The target was the toxin HigB-2 from Pirellulaceae, or possibly one domain of it.

Target sequence: MDGDELLYFVYLDEFQDDWKSIYSDDSDELSLWALEMLIMSDPEGPPIVAGTGGLRKVRFAIAESDQGKSGGVRVCYAYFAEYHIILMMMAYPKNRKDNLSANDKAGIKKYLAITEKWLEQKSRRKPRG

Its site combined a helical face, from Asn103 to Ser123, with strand residues including Tyr8 to Tyr11 and Ile85, and the adjoining Leu12, Asp13 and Glu14. The binder was a 63-residue miniprotein.

Starting binder: MKRERVDISSDELQRELIEFLFKEFGASEETRREAEELIREHKKKLRGIDLFFRIFNFLEKNR

This is the structural model for those sequences.
């Protein structure tokens, strides 16, 4: 029964720009599909990055990888389990952006807290019959 | 488990979250006008999350 629930992938423009910069060839849609399947198999598996209030980082390897991208890609997302939403926030090659600054983490924490508050209020406004 | 992609642009989500912030902070019309000017000034140079953070800090300082 729980395995039949729908997960909604929401893609920020920032993530889409990142993904296109990493996968600039025809393989970007296939790679995205593979990433989605990886996350869906265990959306709570990657640990939350400390100080972010919910950002998770997963390592993704390209099945047909480009020669210049050894070590794969890091993908950051948030999982709002109560709302069945996966928010895809950023992606970067392993060599490029390995750590978030304290300011980055604090900003992400505020963003995720407000997003969850907004989702909570949206879900409460359903009419009662 | 099934999946569905929701193609919500960063601009649409950002606008909804910023409107939510105006409500949460009880922003006056004057404060809203000032925030909208900041949005207009920075929108071309800042990504959606960074712009959200700038507006959040502005509203927090002007409570």
């Amino acid at each position: 029964m729980d395995g039949d629930e729908l997960l909604y992938f929401v893609y920020l423009d920032e993530f889409q720009d990142d993904w296109k910069s990493i996968y600039s060839d025809d393989s970007d849609e296939l790679s995205l599909w593979a990433l989605e399947m990886l996350i869906m198999s265990d959306p709570e598996g990657p640990p939350i990055v400390a100080g972010t209030g919910g950002l998770r980082k997963v390592r993704f390897a390209i099945a047909e990888s480009d020669q210049g991208k050894s070590g794969g890609v890091r993908v950051c997302y948030a999982y709002f389990a109560e709302y069945h939403i996966i928010l895809m926030m950023m992606a970067y090659p392993k060599n490029r952006k390995d750590n978030l600054s304290a300011n980055d983490k604090a900003g992400i924490k505020k963003y995720l807290a407000i997003t969850e508050k907004w989702l909570e209020q949206k879900s409460r406004r359903k009419p009662r019959g | 488990m099934k999946r569905e992609r929701v193609d919500i642009s960063s601009d649409e989500l950002q606008r909804e979250l910023i409107e939510f912030l105006f409500k949460e902070f009880g922003a006056s019309e004057e404060t809203r006008r000032e925030a909208e000017e900041l949005i207009r000034e920075h929108k071309k140079k800042l990504r959606g999350i960074d712009l959200f953070f700038r507006i959040f800090n502005f509203l927090e300082k002007n409570r």

All structures and binding outcomes were computed, and none was measured. Each design was made by mutating the current lead, initially this starting binder.

Applied to the starting binder, F52N was predicted to be detrimental to binding. Phe52, in the binder's third helix, had rested against the target's Tyr111 and Ile114. With asparagine, no reliable pose emerged, probably because a small polar amide could not cover that hydrophobic patch.

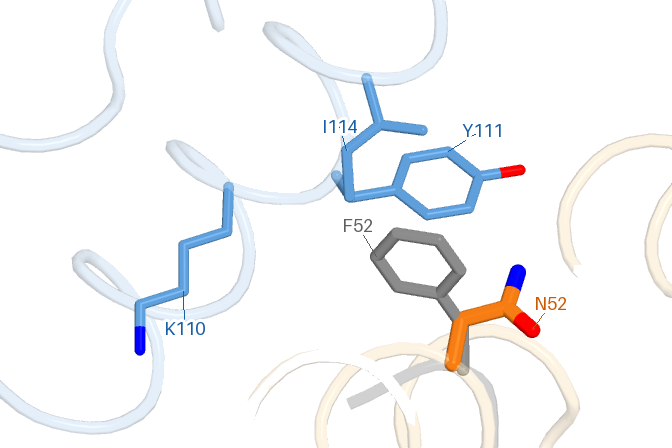
F52N beside target Lys110, Tyr111 and Ile114, with the old side chain gray, the new one orange and the target's residues blue. Dashes in these pictures mark polar contacts in a single prediction; some don't hold up in repeat predictions, and the text doesn't count them.

For L17F, L21N and E24K together, the takeaway was that predicted binding deteriorated sharply. In the binder's first helix, Leu17 had touched the target's Tyr111 and Trp118, Leu21 its Ile114, and Glu24 had formed a salt bridge with its Lys117. No pose could be trusted afterward. Added bulk, lost hydrophobicity and charge reversal were all plausible causes.

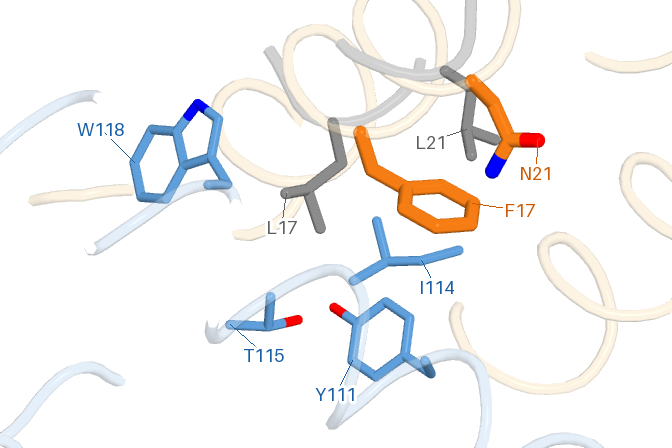
L17F and L21N with target Tyr111, Ile114, Thr115 and Trp118.

K2E with F53Y, set against the current lead, gave a large predicted advantage to the variant, and both were carried forward. In the third helix, Tyr53 kept the old ring's contacts with target Gly107 and Lys110 and added Ala106, while neighboring Ile49 reached target Ile108. In the N-terminal loop, Glu2 kept a backbone hydrogen bond to target Leu7 but lost that to Glu5. Fuller helix packing may have helped, although neither mutation was tested alone.

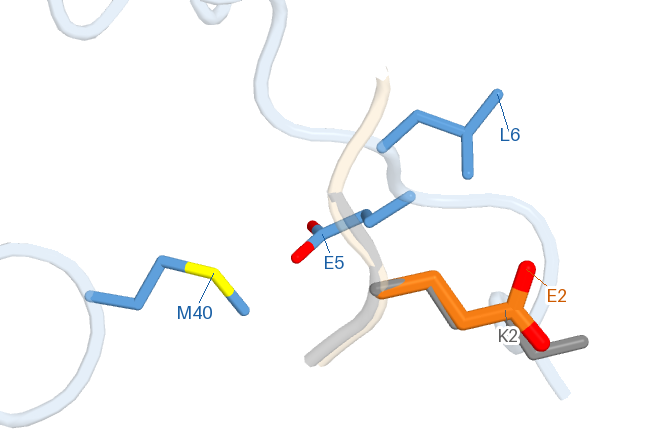
K2E with target Glu5, Leu6 and Met40.

Applied together, R3D, I49A and Y53F were predicted to be strongly detrimental. Asp3 lost the arginine's packing and its salt bridge to target Glu36. Ala49 no longer reached target Leu12, Met89 or Ile108, and Phe53 left target Ala106 and Lys110 while gaining Tyr111. The pose shifted, and the loss of hydrophobic bulk at 49 was one likely contributor.

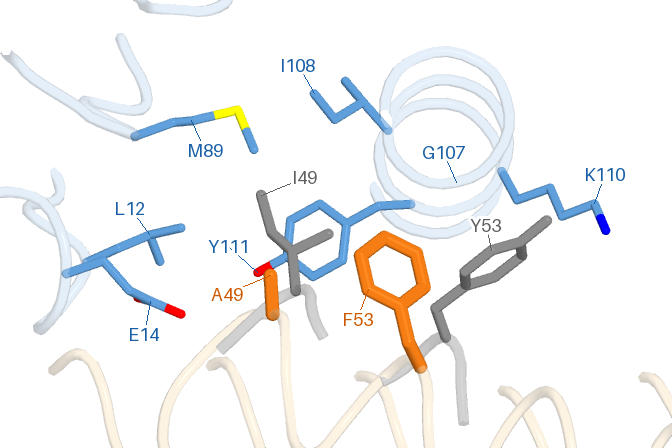
I49A and Y53F with target Leu12, Glu14, Met89, Gly107, Ile108, Lys110 and Tyr111.

The verdict on R3K, S10N and F20W was a steep fall in predicted binding. Lys3 preserved the salt bridge to target Glu36, and Trp20 met the same stretch of target helix as Phe20. Asn10, in the first helix, lost the serine's hydrogen bond to the backbone of target Asp13. These modest changes did not clearly account for so large a fall.

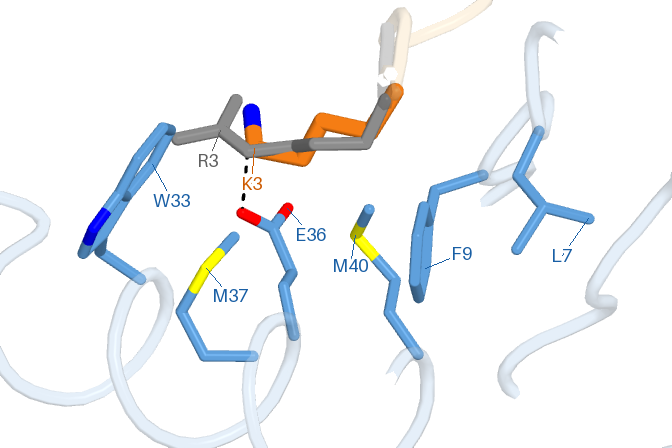
R3K with target Leu7, Phe9, Trp33, Glu36, Met37 and Met40.

G48S against the current lead gave the predicted advantage to the variant, which became the new lead. Gly48, at the start of the third helix, had only grazed target Glu14. Ser48 hydrogen-bonded to it through both backbone and side chain, while the binder's Ile49 gave up its backbone bond to it. A small hydroxyl group seemed well suited to this carboxylate.

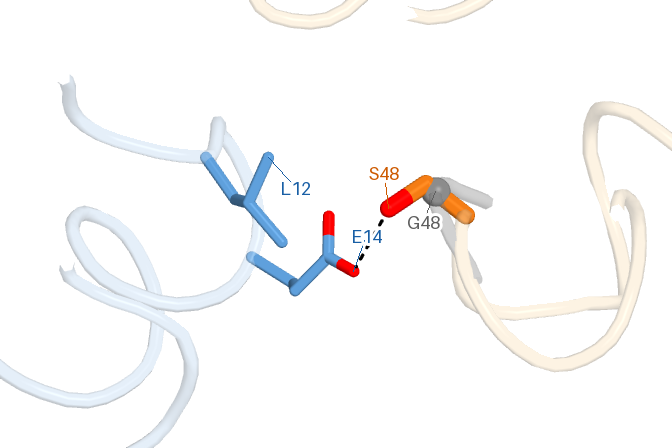
G48S with target Leu12 and Glu14.

Applied to this new lead, D50Q was predicted to be neutral. Asp50, in the third helix, had lain near the like-charged Asp104 of the target, which Gln50 merely brushed. Any repulsion had apparently cost little, and the lead stood.

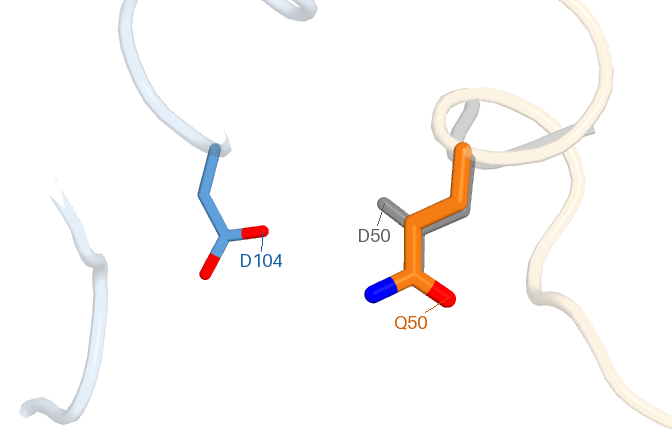
D50Q with target Asp104.

With R3M, predicted binding held steady, and the mutation was not kept. Methionine gave up the arginine's salt bridge to target Glu36 but still lay against Phe9, Glu36 and Met40, suggesting that the positive charge was dispensable.

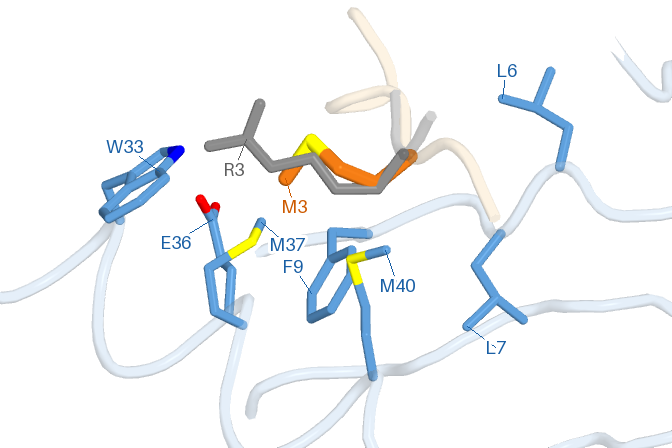
R3M with target Leu6, Leu7, Phe9, Trp33, Glu36, Met37 and Met40.

R5Y against the current lead was a predicted tie, leaving the lead unchanged. In the N-terminal loop, Arg5 had formed salt bridges with target Glu29 and Glu36, whereas Tyr5 found no stable partner. The binder's Ile8 and Glu16 made new contacts with target Trp118, perhaps offsetting the loss.

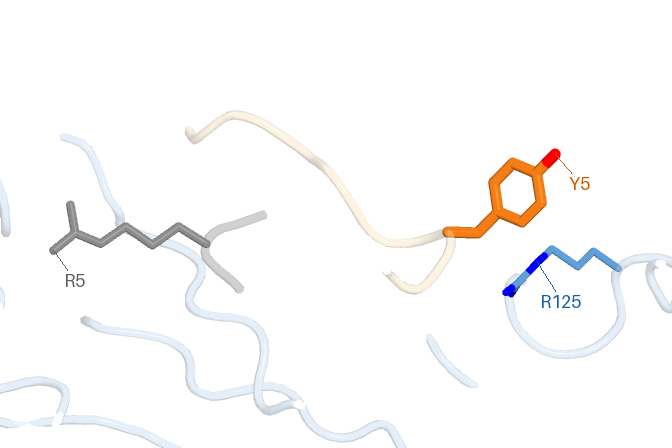
R5Y with target Arg125, the old binder laid onto the new pose.

In combination, M1Y, F20Y and I49L were predicted to be very damaging. Tyr1 lay against target Glu5, Leu7 and Met40, and Tyr20 retained the phenylalanine's partners. Leu49 lost target Leu12 and Ile108, and the binder's Ser48 lost its side-chain bond to target Glu14. Isoleucine's branching may have fitted better, but its role was not isolated.

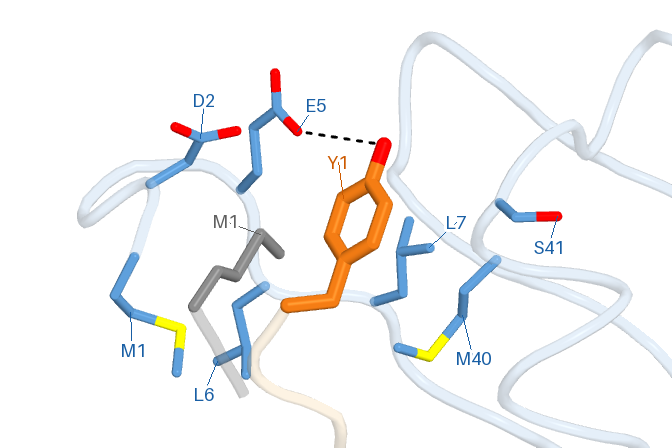
M1Y with target Met1, Asp2, Glu5, Leu6, Leu7, Met40 and Ser41.

The takeaway for R5Y, K23E and F52L was that predicted binding held steady, so none was adopted. The pose shifted, Tyr5 moved to target Tyr8, and binder position 23 still had no lasting contact. Leu52 lost target Lys110 but kept Tyr111 and Ile114. Considered alongside F52N, this suggested that position 52 needed hydrophobicity more than an aromatic ring.

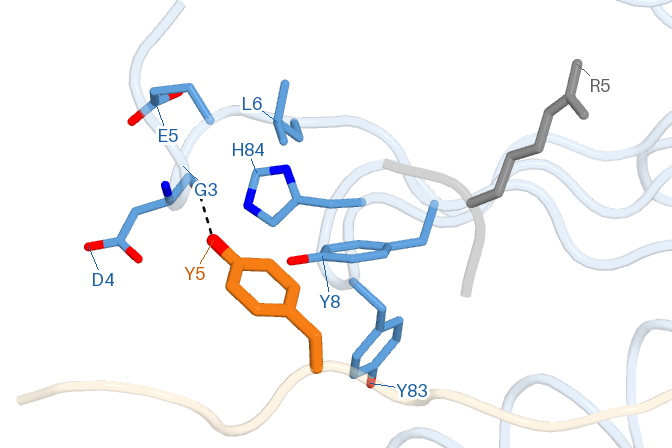
R5Y with target Gly3, Asp4, Glu5, Leu6, Tyr8, Tyr83 and His84, the old binder laid onto the new pose.

F56Y and the current lead came out level in predicted binding, and phenylalanine stayed. Either ring, in the third helix, leaned on target Lys110, and the added hydroxyl found no new partner.

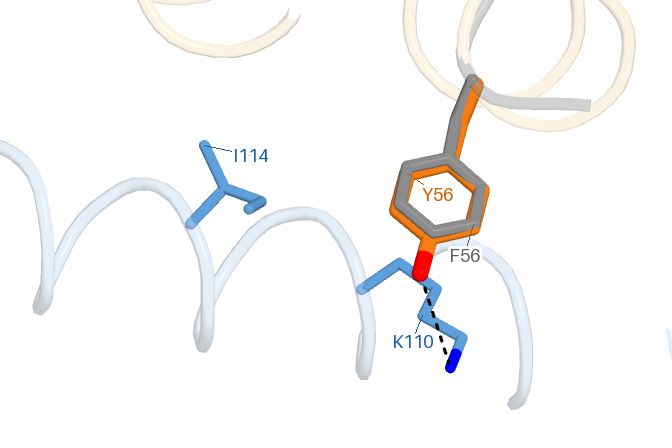
F56Y with target Lys110 and Ile114.

Applied to the lead, S10I with F56D was predicted to weaken binding greatly. Ile10 gained target Tyr11 but could not supply the serine's hydrogen bond to the Asp13 backbone. Asp56 formed a salt bridge with target Lys110, at the price of an aromatic ring. The new ion pair evidently did not compensate, though either mutation could have caused the loss.

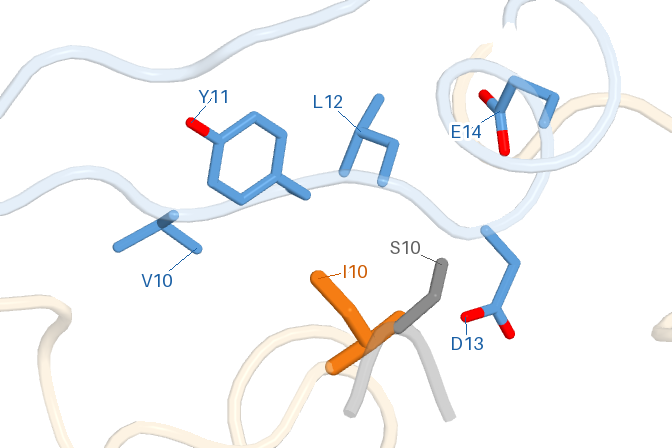
S10I with target Val10, Tyr11, Leu12, Asp13 and Glu14.

With R47F, predicted binding deteriorated markedly. Arg47, in the loop before the third helix, had touched target Glu14 and paired with Asp18. Phe47 turned to target Tyr111 instead, and the binder's Ser48 lost its hydrogen bonds to Glu14. The ring probably disturbed that neighboring polar anchor.

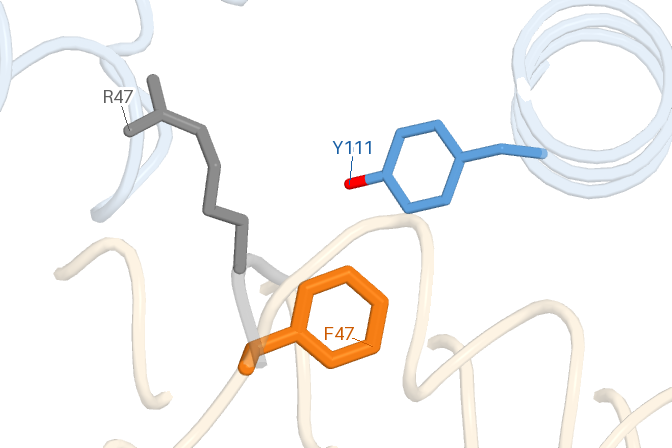
R47F with target Tyr111, the old binder laid onto the new pose.

R5Y, V6G and R47S against the current lead gave the predicted advantage to the variant, and all three were carried forward. Tyr5 left the acidic partners of Arg5 and settled against target Ile85, Leu119 and Lys122. Gly6 surrendered the valine's packing and its backbone bond to target Phe9, and the binder's Ile8 reached target Trp118. Ser47 stayed beside target Glu14 without the Asp18 salt bridge, so losing that bridge was unlikely to explain R47F by itself. Since R5Y alone had been neutral, glycine's flexibility may have let the ring find its new site, although Ser47 could also have contributed.

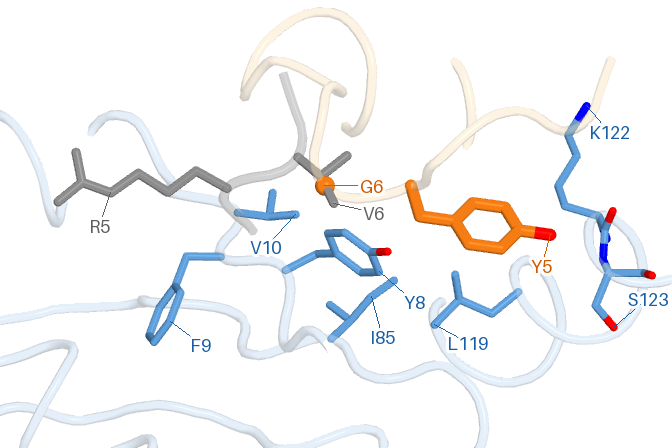
R5Y and V6G with target Tyr8, Phe9, Val10, Ile85, Leu119, Lys122 and Ser123, the old binder laid onto the new pose.

Applied to this lead, S10D, L17I and F56K were predicted to be severely detrimental, leaving no dependable pose. Ser10 had bonded to target Asp13, Leu17 had nestled against Tyr111, Thr115 and Trp118, and Phe56 had covered Lys110. Asp10 and Lys56 would each have faced a like charge, and Ile17 may have packed poorly, but the effects could not be separated.

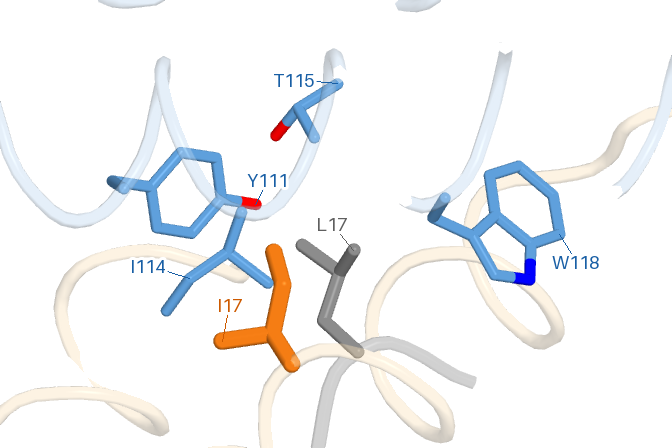
L17I with target Tyr111, Ile114, Thr115 and Trp118.

For E4Y, predicted binding stayed about the same, and the mutation was not retained. Glu4 had touched target Tyr8, while Tyr4 made no persistent contact, implying that this loop side chain contributed little.

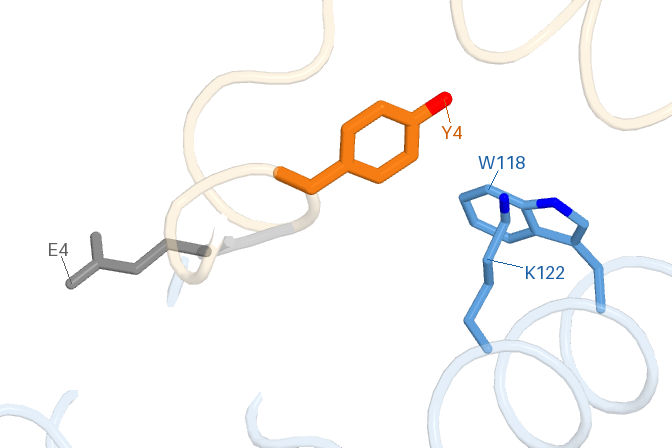
E4Y with target Trp118 and Lys122, the old binder laid onto the new pose.

The best design overall carried K2E, R5Y, V6G, R47S, G48S and F53Y. Its interface was modelled with confidence, and its predicted binding was far better than that of the starting binder.

Final binder: MEREYGDISSDELQRELIEFLFKEFGASEETRREAEELIREHKKKLSSIDLFYRIFNFLEKNR

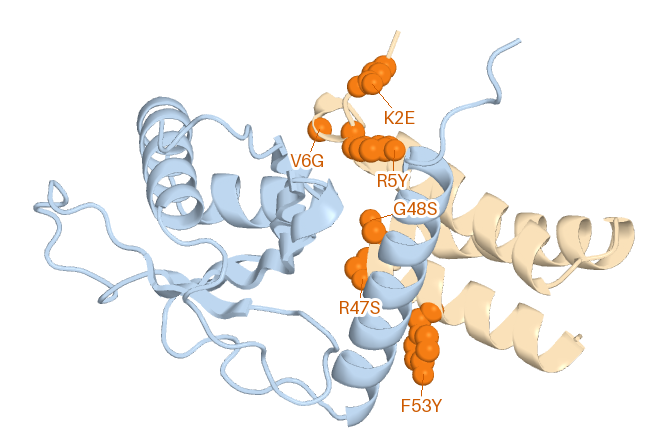
The whole final complex, with the target pale blue, the binder pale orange and side chains that differ from the start as orange spheres.

The predictions favored hydrophobic coverage of the target helix from Ala106 to Trp118, supplied by the binder's Leu13, Leu17, Phe20, Leu21, Ile49, Phe52, Tyr53 and Phe56. Leucine appeared tolerable at 52 and tyrosine at 56. At the polar edge, they favored small hydrogen-bonding side chains: Ser10 against the backbone of target Asp13, and Ser48 against Glu14. Tyr5, accompanied by Gly6 and Ser47, extended the packing to target Ile85, Leu119 and Lys122, whereas the salt bridges from binder positions 3, 5 and 47 appeared dispensable.

The clearest things to avoid were a small polar residue at 52 and a bulky ring at 47. Replacing Ser10, Leu17, Phe20 or Ile49, or putting a charge at 56, was also disfavored in the predictions, though that evidence came only from combined mutations.